Substitutions in a minibinder against an arginine-binding protein

The target is the ABC transporter arginine-binding protein from Pasteurellaceae, possibly a single domain of it.

Target sequence: MHKKTITFAMEPSYAPFETTNEKGEVIGFDVDIAKALCEELKATCEFKTQSFDSLIAGLKFKNFDAIISGMDITEARQKQVAFTNAYLENSVSYVAMKGKFTPETAKNVGVQNGTTFQQYLSKNAKQYNLKPYASLQSAVLDLKNGRVDMVFGDTPVLAEWLKTEKELDFVVKK

Starting binder sequence: LEERFEHGIVFFNPNGRVLVYYLEPDEDEDDDEDDEELEEELELFLAFNRFVQENAEEFQEAFS

Structure prediction before any mutation:
Amino acid sequence: MHKKTITFAMEPSYAPFETTNEKGEVIGFDVDIAKALCEELKATCEFKTQSFDSLIAGLKFKNFDAIISGMDITEARQKQVAFTNAYLENSVSYVAMKGKFTPETAKNVGVQNGTTFQQYLSKNAKQYNLKPYASLQSAVLDLKNGRVDMVFGDTPVLAEWLKTEKELDFVVKK
Amino acid sequence: LEERFEHGIVFFNPNGRVLVYYLEPDEDEDDDEDDEELEEELELFLAFNRFVQENAEEFQEAFS
Repeated sequence: MHKKTITFAMEPSYAPFETTNEKGEVIGFDVDIAKALCEELKATCEFKTQSFDSLIAGLKFKNFDAIISGMDITEARQKQVAFTNAYLENSVSYVAMKGKFTPETAKNVGVQNGTTFQQYLSKNAKQYNLKPYASLQSAVLDLKNGRVDMVFGDTPVLAEWLKTEKELDFVVKK
Repeated sequence: LEERFEHGIVFFNPNGRVLVYYLEPDEDEDDDEDDEELEEELELFLAFNRFVQENAEEFQEAFS
């Protein structure tokens, strides 16, 4: 394979996997993997950024070569796209305002739209009213404002938010 | 069965042609631009998948 440039796409609001630095450059774990791939293949890496729920469509229109954006492997997605083997197994958690809710007392739970977290809770936790958000940032804002009781998602991503959101904490899982 | 949350790198798979080519080679068609592009996409996918397979444990450990 002698492709000279490989273009990856990602949603860059998902630290520590992908985010932007002060110069507007993408950084993070997924960016490091992509750069290591390009180095292995002696290719130049390029990065495009767009919303998560537009990534698969962009791939199908050939706007870029691949997606690396913390995207979970699912049977539904595999009907339209191919995945490599998994490069990371991730954990999931709930966050809430400190001391306010447990999984048993919560009713309204925020999730990012189009994610496996939305699908997981829809299937396995029908007691919750799921509130879809375009971004995790919007979900966290509503958590702080009391419009949702918890937010569910990738543990490392939520942990990154907790570094600055001192009024939030992980909720104990059963 | 426990559900798993596993990240993967994503490639286009039009009508399953990447997987079909990998498992059951296409009929012998005359070369055209589309056939060459498909072969390049397959080679890229296989190279990425090999790299991931070789390094997945290191990725998991580095992330910790």

All structures and binding effects described here are computed predictions, not measurements.

Round 1. What does F12->R do at a binder loop position where phenylalanine rests against target L59 and K60?

Result: The variant is predicted to bind more tightly and becomes the running best. Arginine keeps those contacts, reaches target K62 and hydrogen bonds to the backbone of target L59 and F64, although binder E41 loses its salt bridge to K62. The gain probably comes from a long side chain that both packs and donates hydrogen bonds.

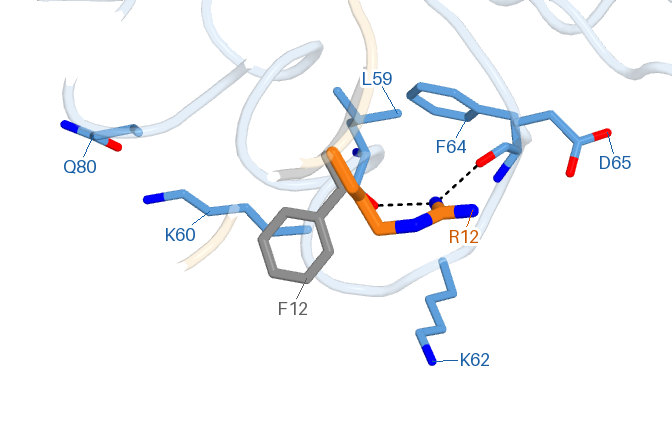
F12->R near target L59, K60, K62 and F64, with the old side chain in gray, the new one in orange and target residues in blue. The close-ups each come from a single predicted structure, whose polar contacts are dashed; the description keeps to bonds found in a majority of the models.

Round 2. How does E3->P fare in the binder's opening loop, where glutamate lies against target Y120?

Result: It is predicted to be neutral and is not kept. Proline also lies against Y120, suggesting that this contact needs no charge. Binder H7 loses a hydrogen bond to the backbone of target G70.

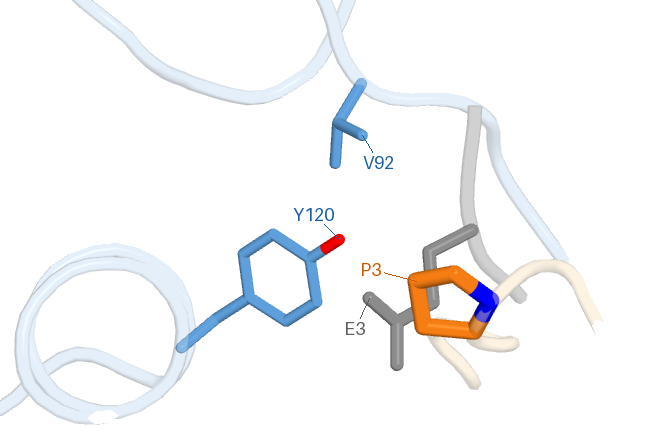
E3->P beside target V92 and Y120.

Round 3. What follows from E40->D in the binder's second helix, where glutamate only grazes target H2?

Result: No change in binding is predicted, and the running best stays. The shorter aspartate has no lasting target contact, but there was probably little to lose here.

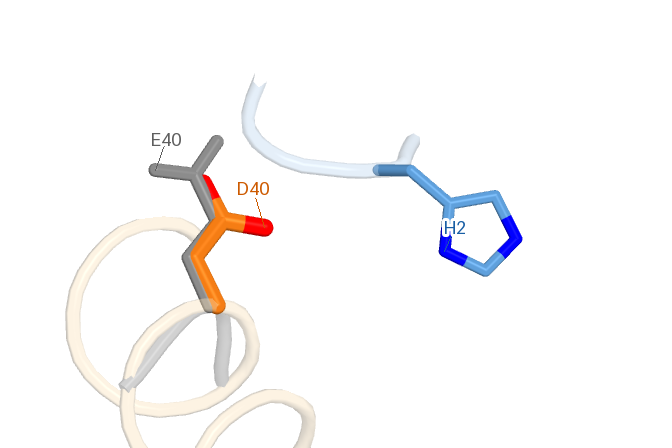
E40->D with target H2.

Round 4. What about I9->F/E40->D? Binder I9, in a loop, packs against target I68, T84 and Y87, while binder E40 brushes target H2.

Result: The pair is predicted to be strongly deleterious and is dropped. E40->D was neutral alone, which points to I9->F. Phenylalanine keeps the contacts and backbone hydrogen bonds of isoleucine and adds target I33, while binder F48 loses target L41. The ring may crowd the site, though the contacts alone do not explain so large a loss.

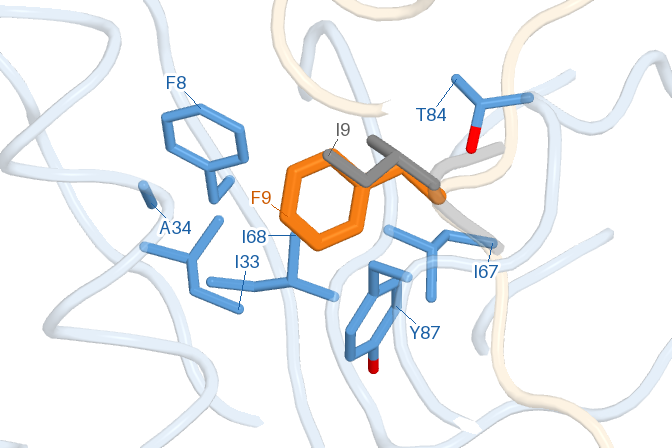
I9->F among target residues including I33, I68, T84 and Y87.

Round 5. How does E3->P/F48->T compare? Binder E3 touches target Y120, and binder F48, in the second helix, sits against hydrophobic target I6, F8, L37 and L41.

Result: The predicted effect is positive, and both substitutions enter the running best. Since E3->P was neutral alone, F48->T is the likely source. Threonine touches target L37 and T84, and binder F45 gains contact with target A82. A smaller side chain may let the helix settle more comfortably, despite giving up hydrophobic contacts.

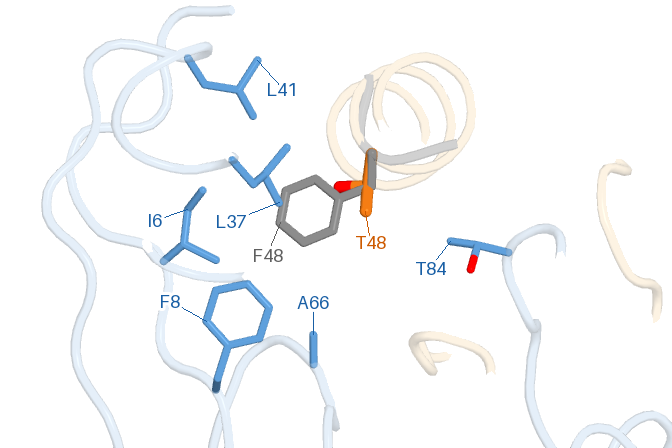
F48->T with target I6, F8, L37, L41 and T84.

Round 6. What happens with E2->D/F11->L? Binder E2 has no stable target contact, while the loop residue F11 packs against target A66 and T84 and forms a backbone hydrogen bond with target A82.

Result: The pair is predicted to be neutral and is set aside. Aspartate skims target Y120, leucine retains A66 and the backbone bond, and binder R12 gains a salt bridge to target D65. An aromatic ring seems unnecessary at position 11.

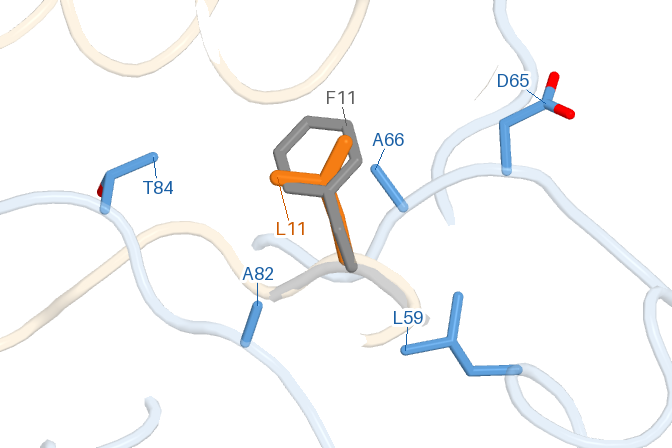
F11->L near target A66, A82 and T84.

Round 7. What does L19->T/E43->I do? L19, in the binder's first helix, makes no sustained contact with the target, and E43, in its second, touches target M1.

Result: These substitutions are predicted to be harmless but bring no gain, so neither is kept. Neither new side chain holds a target contact, and binder V18 picks up target A82. Both positions appear peripheral.

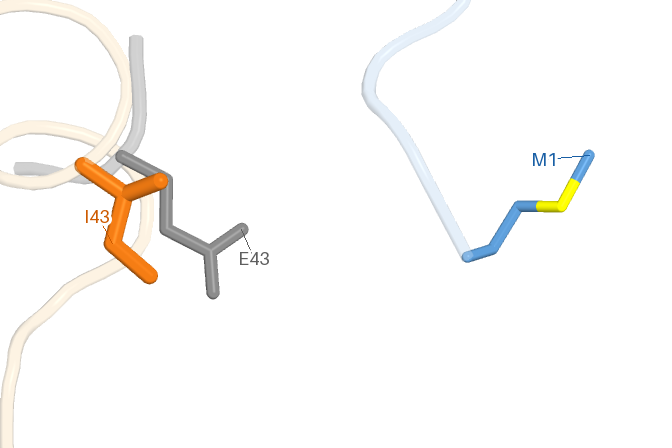
E43->I with target M1.

Round 8. How does E2->L/H7->K fare? Binder E2 has no regular partner. H7, on the binder's strand, packs against target F17, G70 and Y87, hydrogen bonds to target N90, and pairs its backbone with target Y87 and L88.

Result: This variant is predicted to bind more tightly and becomes the running best. Leucine packs against target V92, Y94 and F152. Lysine keeps the backbone pairing, forms salt bridges with target D72 and D154, and hydrogen bonds to the backbone of G70. Covering a hydrophobic patch and placing a positive charge between acids are both plausible gains, and this round cannot separate them.

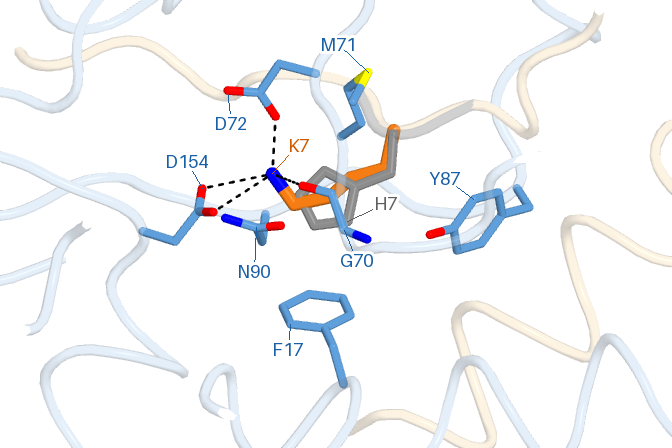
H7->K among target F17, G70, D72, Y87 and D154.

Round 9. What is the effect of R12->D, where the binder's arginine lies along target L59, K60 and K62 and hydrogen bonds to the backbone of target L59 and F64?

Result: Binding is predicted to be weaker, and arginine stays. The binder adopts a different pose, in which aspartate has no steady partner. A short acid cannot donate hydrogen bonds to backbone carbonyls and offers less packing surface than arginine or phenylalanine, which may remove an anchor.

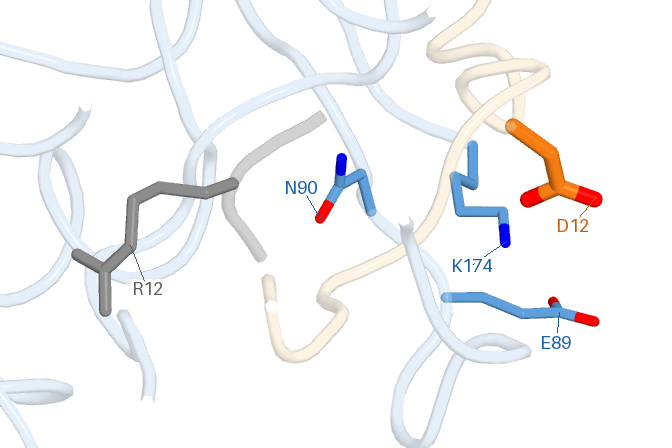
R12->D with target E89, N90 and K174, the old binder laid onto the new pose.

Round 10. What comes of E37->Q/E43->Y in the binder's second helix? E37 forms a salt bridge with target K62, and E43 has no persistent contact in the running best.

Result: The predicted effect is neutral, and the running best is unchanged. Glutamine only brushes K62, and tyrosine only brushes target L41. The lost salt bridge apparently matters little, as is common for charge pairs open to water.

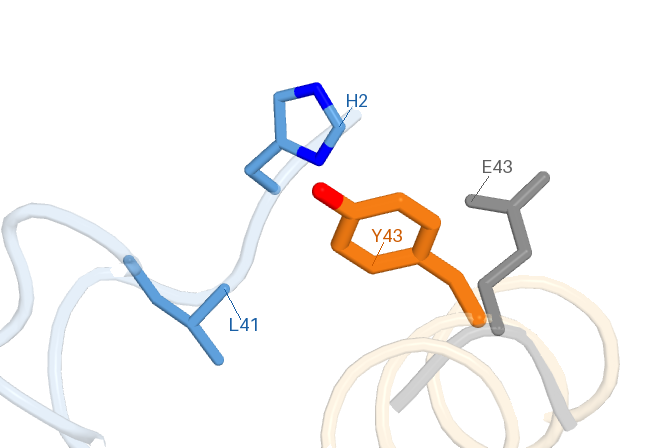
E43->Y near target H2 and L41.

Round 11. What about F51->N/F63->S, both in the binder's second helix? F51 lies on target A36, L37 and E40, and F63 sits among target P16, F17, F29, L88 and P156.

Result: The variant is predicted to bind much more weakly and is discarded. Neither small polar residue holds a target contact. The pose shifts, with binder F5 losing target Y120 and binder K7 losing target F17 and M71. Lost hydrophobic packing is the likely cause, though this round does not show which ring matters more.

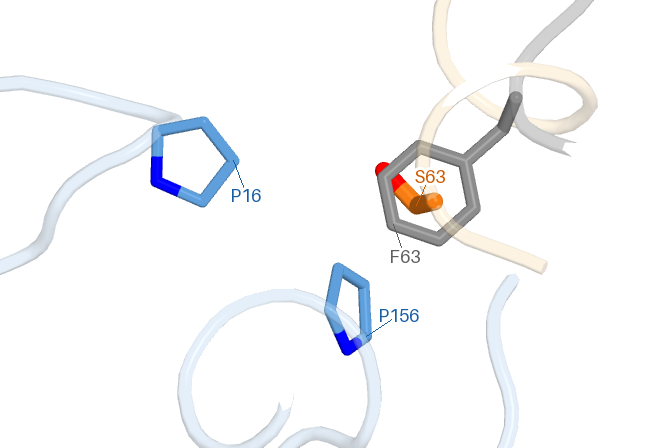
F63->S with target P16 and P156, the old binder laid onto the new pose.

Round 12. How does I9->D/F63->L compare? Binder I9 packs against target I68, T84 and Y87, with backbone hydrogen bonds to T84, and binder F63 occupies the site lined by target P16, F17, F29, L88 and P156.

Result: The pair is predicted to be harmful and is not kept. The binder takes another pose, and aspartate has no lasting target contact. Leucine still reaches F17, F29 and L88 but misses the prolines. A charge probably suits the nonpolar surroundings of position 9 poorly, although reduced packing at 63 may contribute.

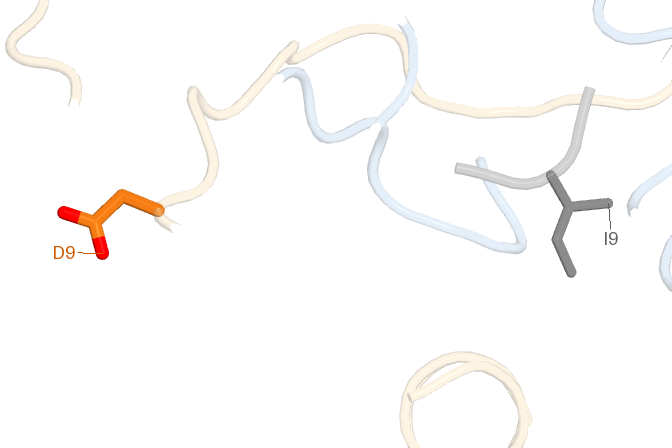
I9->D, the old binder laid onto the new pose, with no target residue close enough to draw.

Round 13. What does N49->Q/Q53->T do in the binder's second helix? N49 touches target T84 and hydrogen bonds to target N85, against which Q53 also rests.

Result: Predicted binding is about the same, so both are left behind. Glutamine at 49 keeps a hydrogen bond to the backbone of N85, and threonine also hydrogen bonds to N85. This polar patch seems to accept different polar partners.

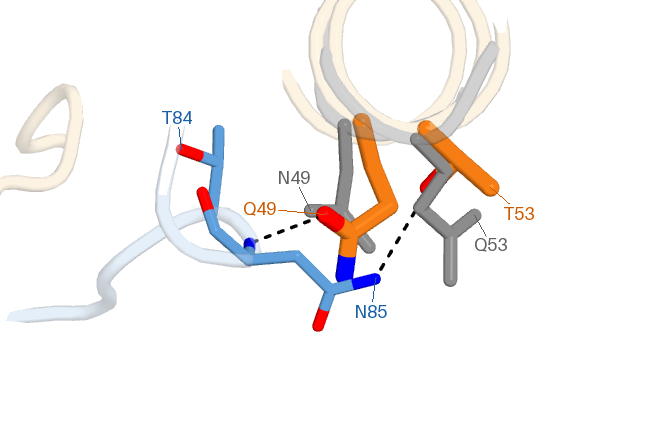
N49->Q/Q53->T beside target T84 and N85.

Round 14. And L1->M/Q53->T? The binder's terminal L1 lightly touches target Y120 and K174, and its Q53 rests on target N85.

Result: This combination is predicted to be neutral and is not adopted. Methionine only grazes Y120. Threonine again hydrogen bonds to N85, perhaps merely trading one modest contact for another.

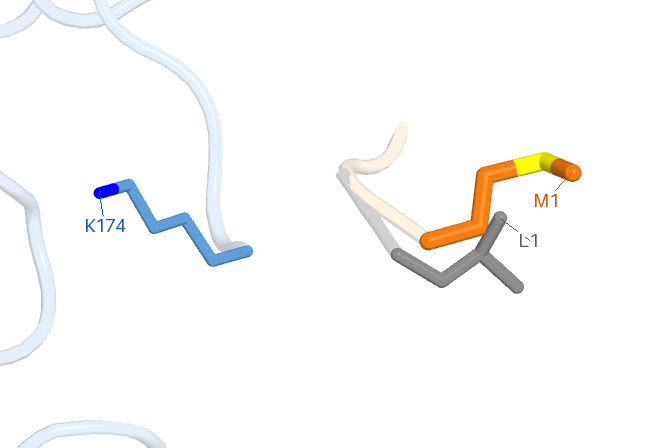
L1->M near target K174.

Round 15. What happens with F51->A, which removes the binder ring lying on target A36, L37 and E40?

Result: The substitution is predicted to be harmless, with no gain, and F51 stays. Alanine hardly touches the target, and binder A47 and T48 lose contacts. However, binder V52 now reaches target L37 and binder N55 hydrogen bonds to target E40, which may compensate. The dispensable ring makes F63->S the likelier cause in round 11, though asparagine at 51 need not behave like alanine.

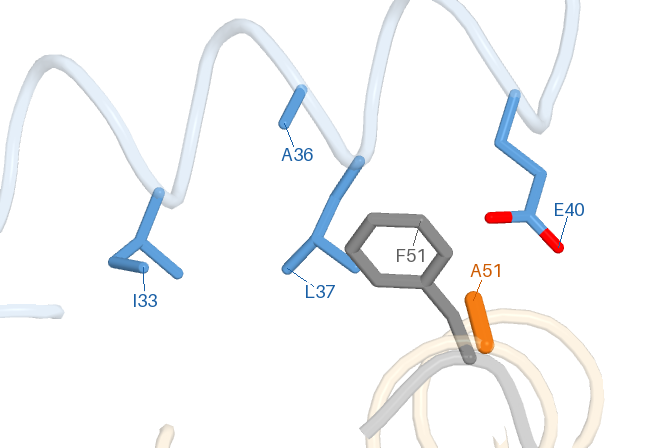
F51->A beside target I33, A36, L37 and E40.

Round 16. How does R4->A/A56->N fare? R4, on the binder's strand, touches target N90 and forms a salt bridge and a hydrogen bond with target E89. Binder A56, in the second helix, skims target A86 and Y87.

Result: No net change in binding is predicted, and the running best stands. Alanine keeps only packing against E89. Asparagine hydrogen bonds to the backbone of A86, and binder P3 gains a backbone bond with target V92. Either the salt bridge contributes little or the new bonds offset its loss.

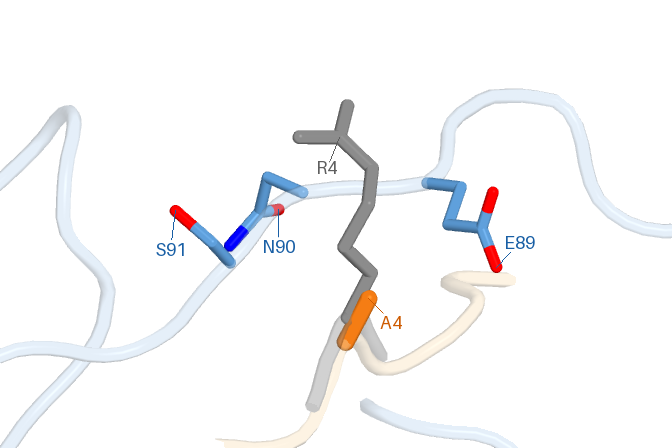
R4->A beside target E89, N90 and S91.

Round 17. What follows from L44->Q/F51->H in the binder's second helix? L44 packs against target M1 and I6, and F51 against target A36, L37 and E40.

Result: The predicted effect is strongly negative, and the pair is dropped. The binder cannot be placed reliably, so there are no new contacts to interpret. Making this hydrophobic helix face more polar may unseat it. The tolerance for alanine at 51 casts suspicion on L44->Q, but histidine could have its own cost.

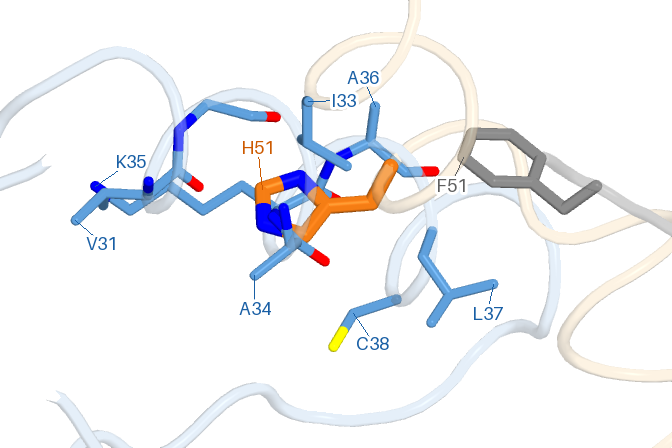
F51->H near target I33, A36 and L37, the variant laid onto the earlier design's pose.

Round 18. What does F51->M/F59->H do? Binder F51 covers target A36, L37 and E40, while binder F59, further along the helix, packs against target I33 and Y87.

Result: The variant is predicted to bind more weakly and is not kept. Methionine retains L37 and E40, while histidine keeps I33 but loses Y87. Given that 51 tolerates alanine, the more polar ring at 59 is the likelier cause, though it is not tested alone.

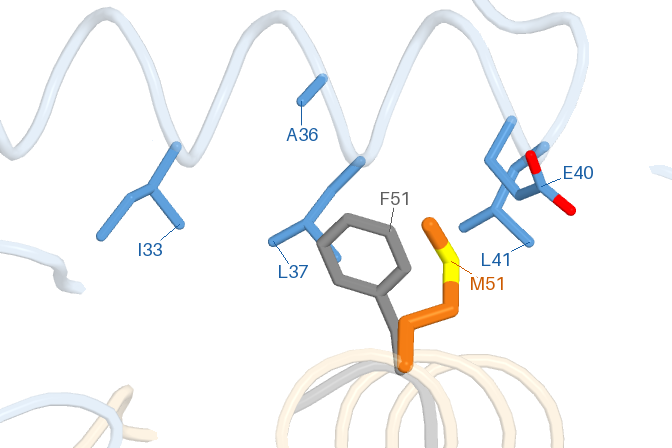
F51->M with target A36, L37 and E40.

Round 19. What about E6->H/F45->Y? E6, on the binder's strand, bonds through its backbone to target I73 and touches target A86 and the similarly charged E89. F45, in the binder's second helix, packs against target A82, F83 and T84.

Result: The pair is predicted to be neutral and is not carried forward. Histidine keeps the contacts without the like-charge pairing, and tyrosine adds a hydrogen bond to the backbone of F83. The contacts do not explain why these apparent gains bring no predicted benefit.

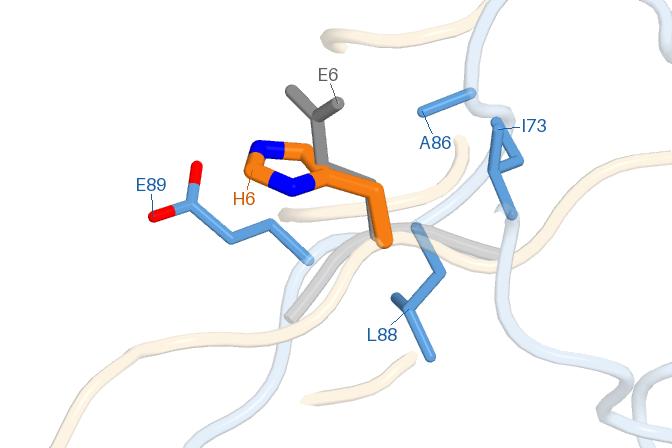
E6->H near target I73, A86, L88 and E89.

The best design overall is the one from round 8, carrying E2->L/E3->P/H7->K/F12->R/F48->T. It is predicted to bind far more tightly than the starting binder, and its interface is modelled with confidence.

Final binder sequence: LLPRFEKGIVFRNPNGRVLVYYLEPDEDEDDDEDDEELEEELELFLATNRFVQENAEEFQEAFS

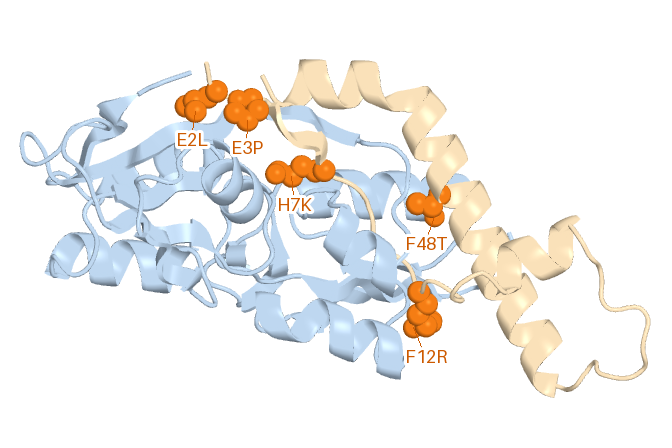
The whole final complex, with the target in pale blue, the binder in pale orange and side chains that differ from the start as orange spheres.

What does this target want from a binder? The predictions favor an extended segment, binder positions 5 to 11, whose backbone hydrogen bonds to the target around I67 to I73 and A82 to N90. Along and beside it, they favor lysine at 7 between target D72 and D154 together with leucine at 2 on target V92, Y94 and F152, compact hydrophobic isoleucine at 9, and arginine at 12 to reach the backbone of target L59 and F64. Binder F5 and V10 also pack extensively but were never varied.

On the binder's second helix, the predictions favor threonine over phenylalanine at 48. They also favor keeping L44, F59 and F63 against hydrophobic target surfaces, although that evidence comes from paired substitutions. Position 51 can shrink to alanine, and the substitutions tried at binder positions 1, 19, 37, 40, 43, 49 and 53 make little predicted difference. The changes to avoid are a bulky ring or an acid at 9, an acid at 12, and polar replacements across the helix's hydrophobic face at 44, 59 and 63.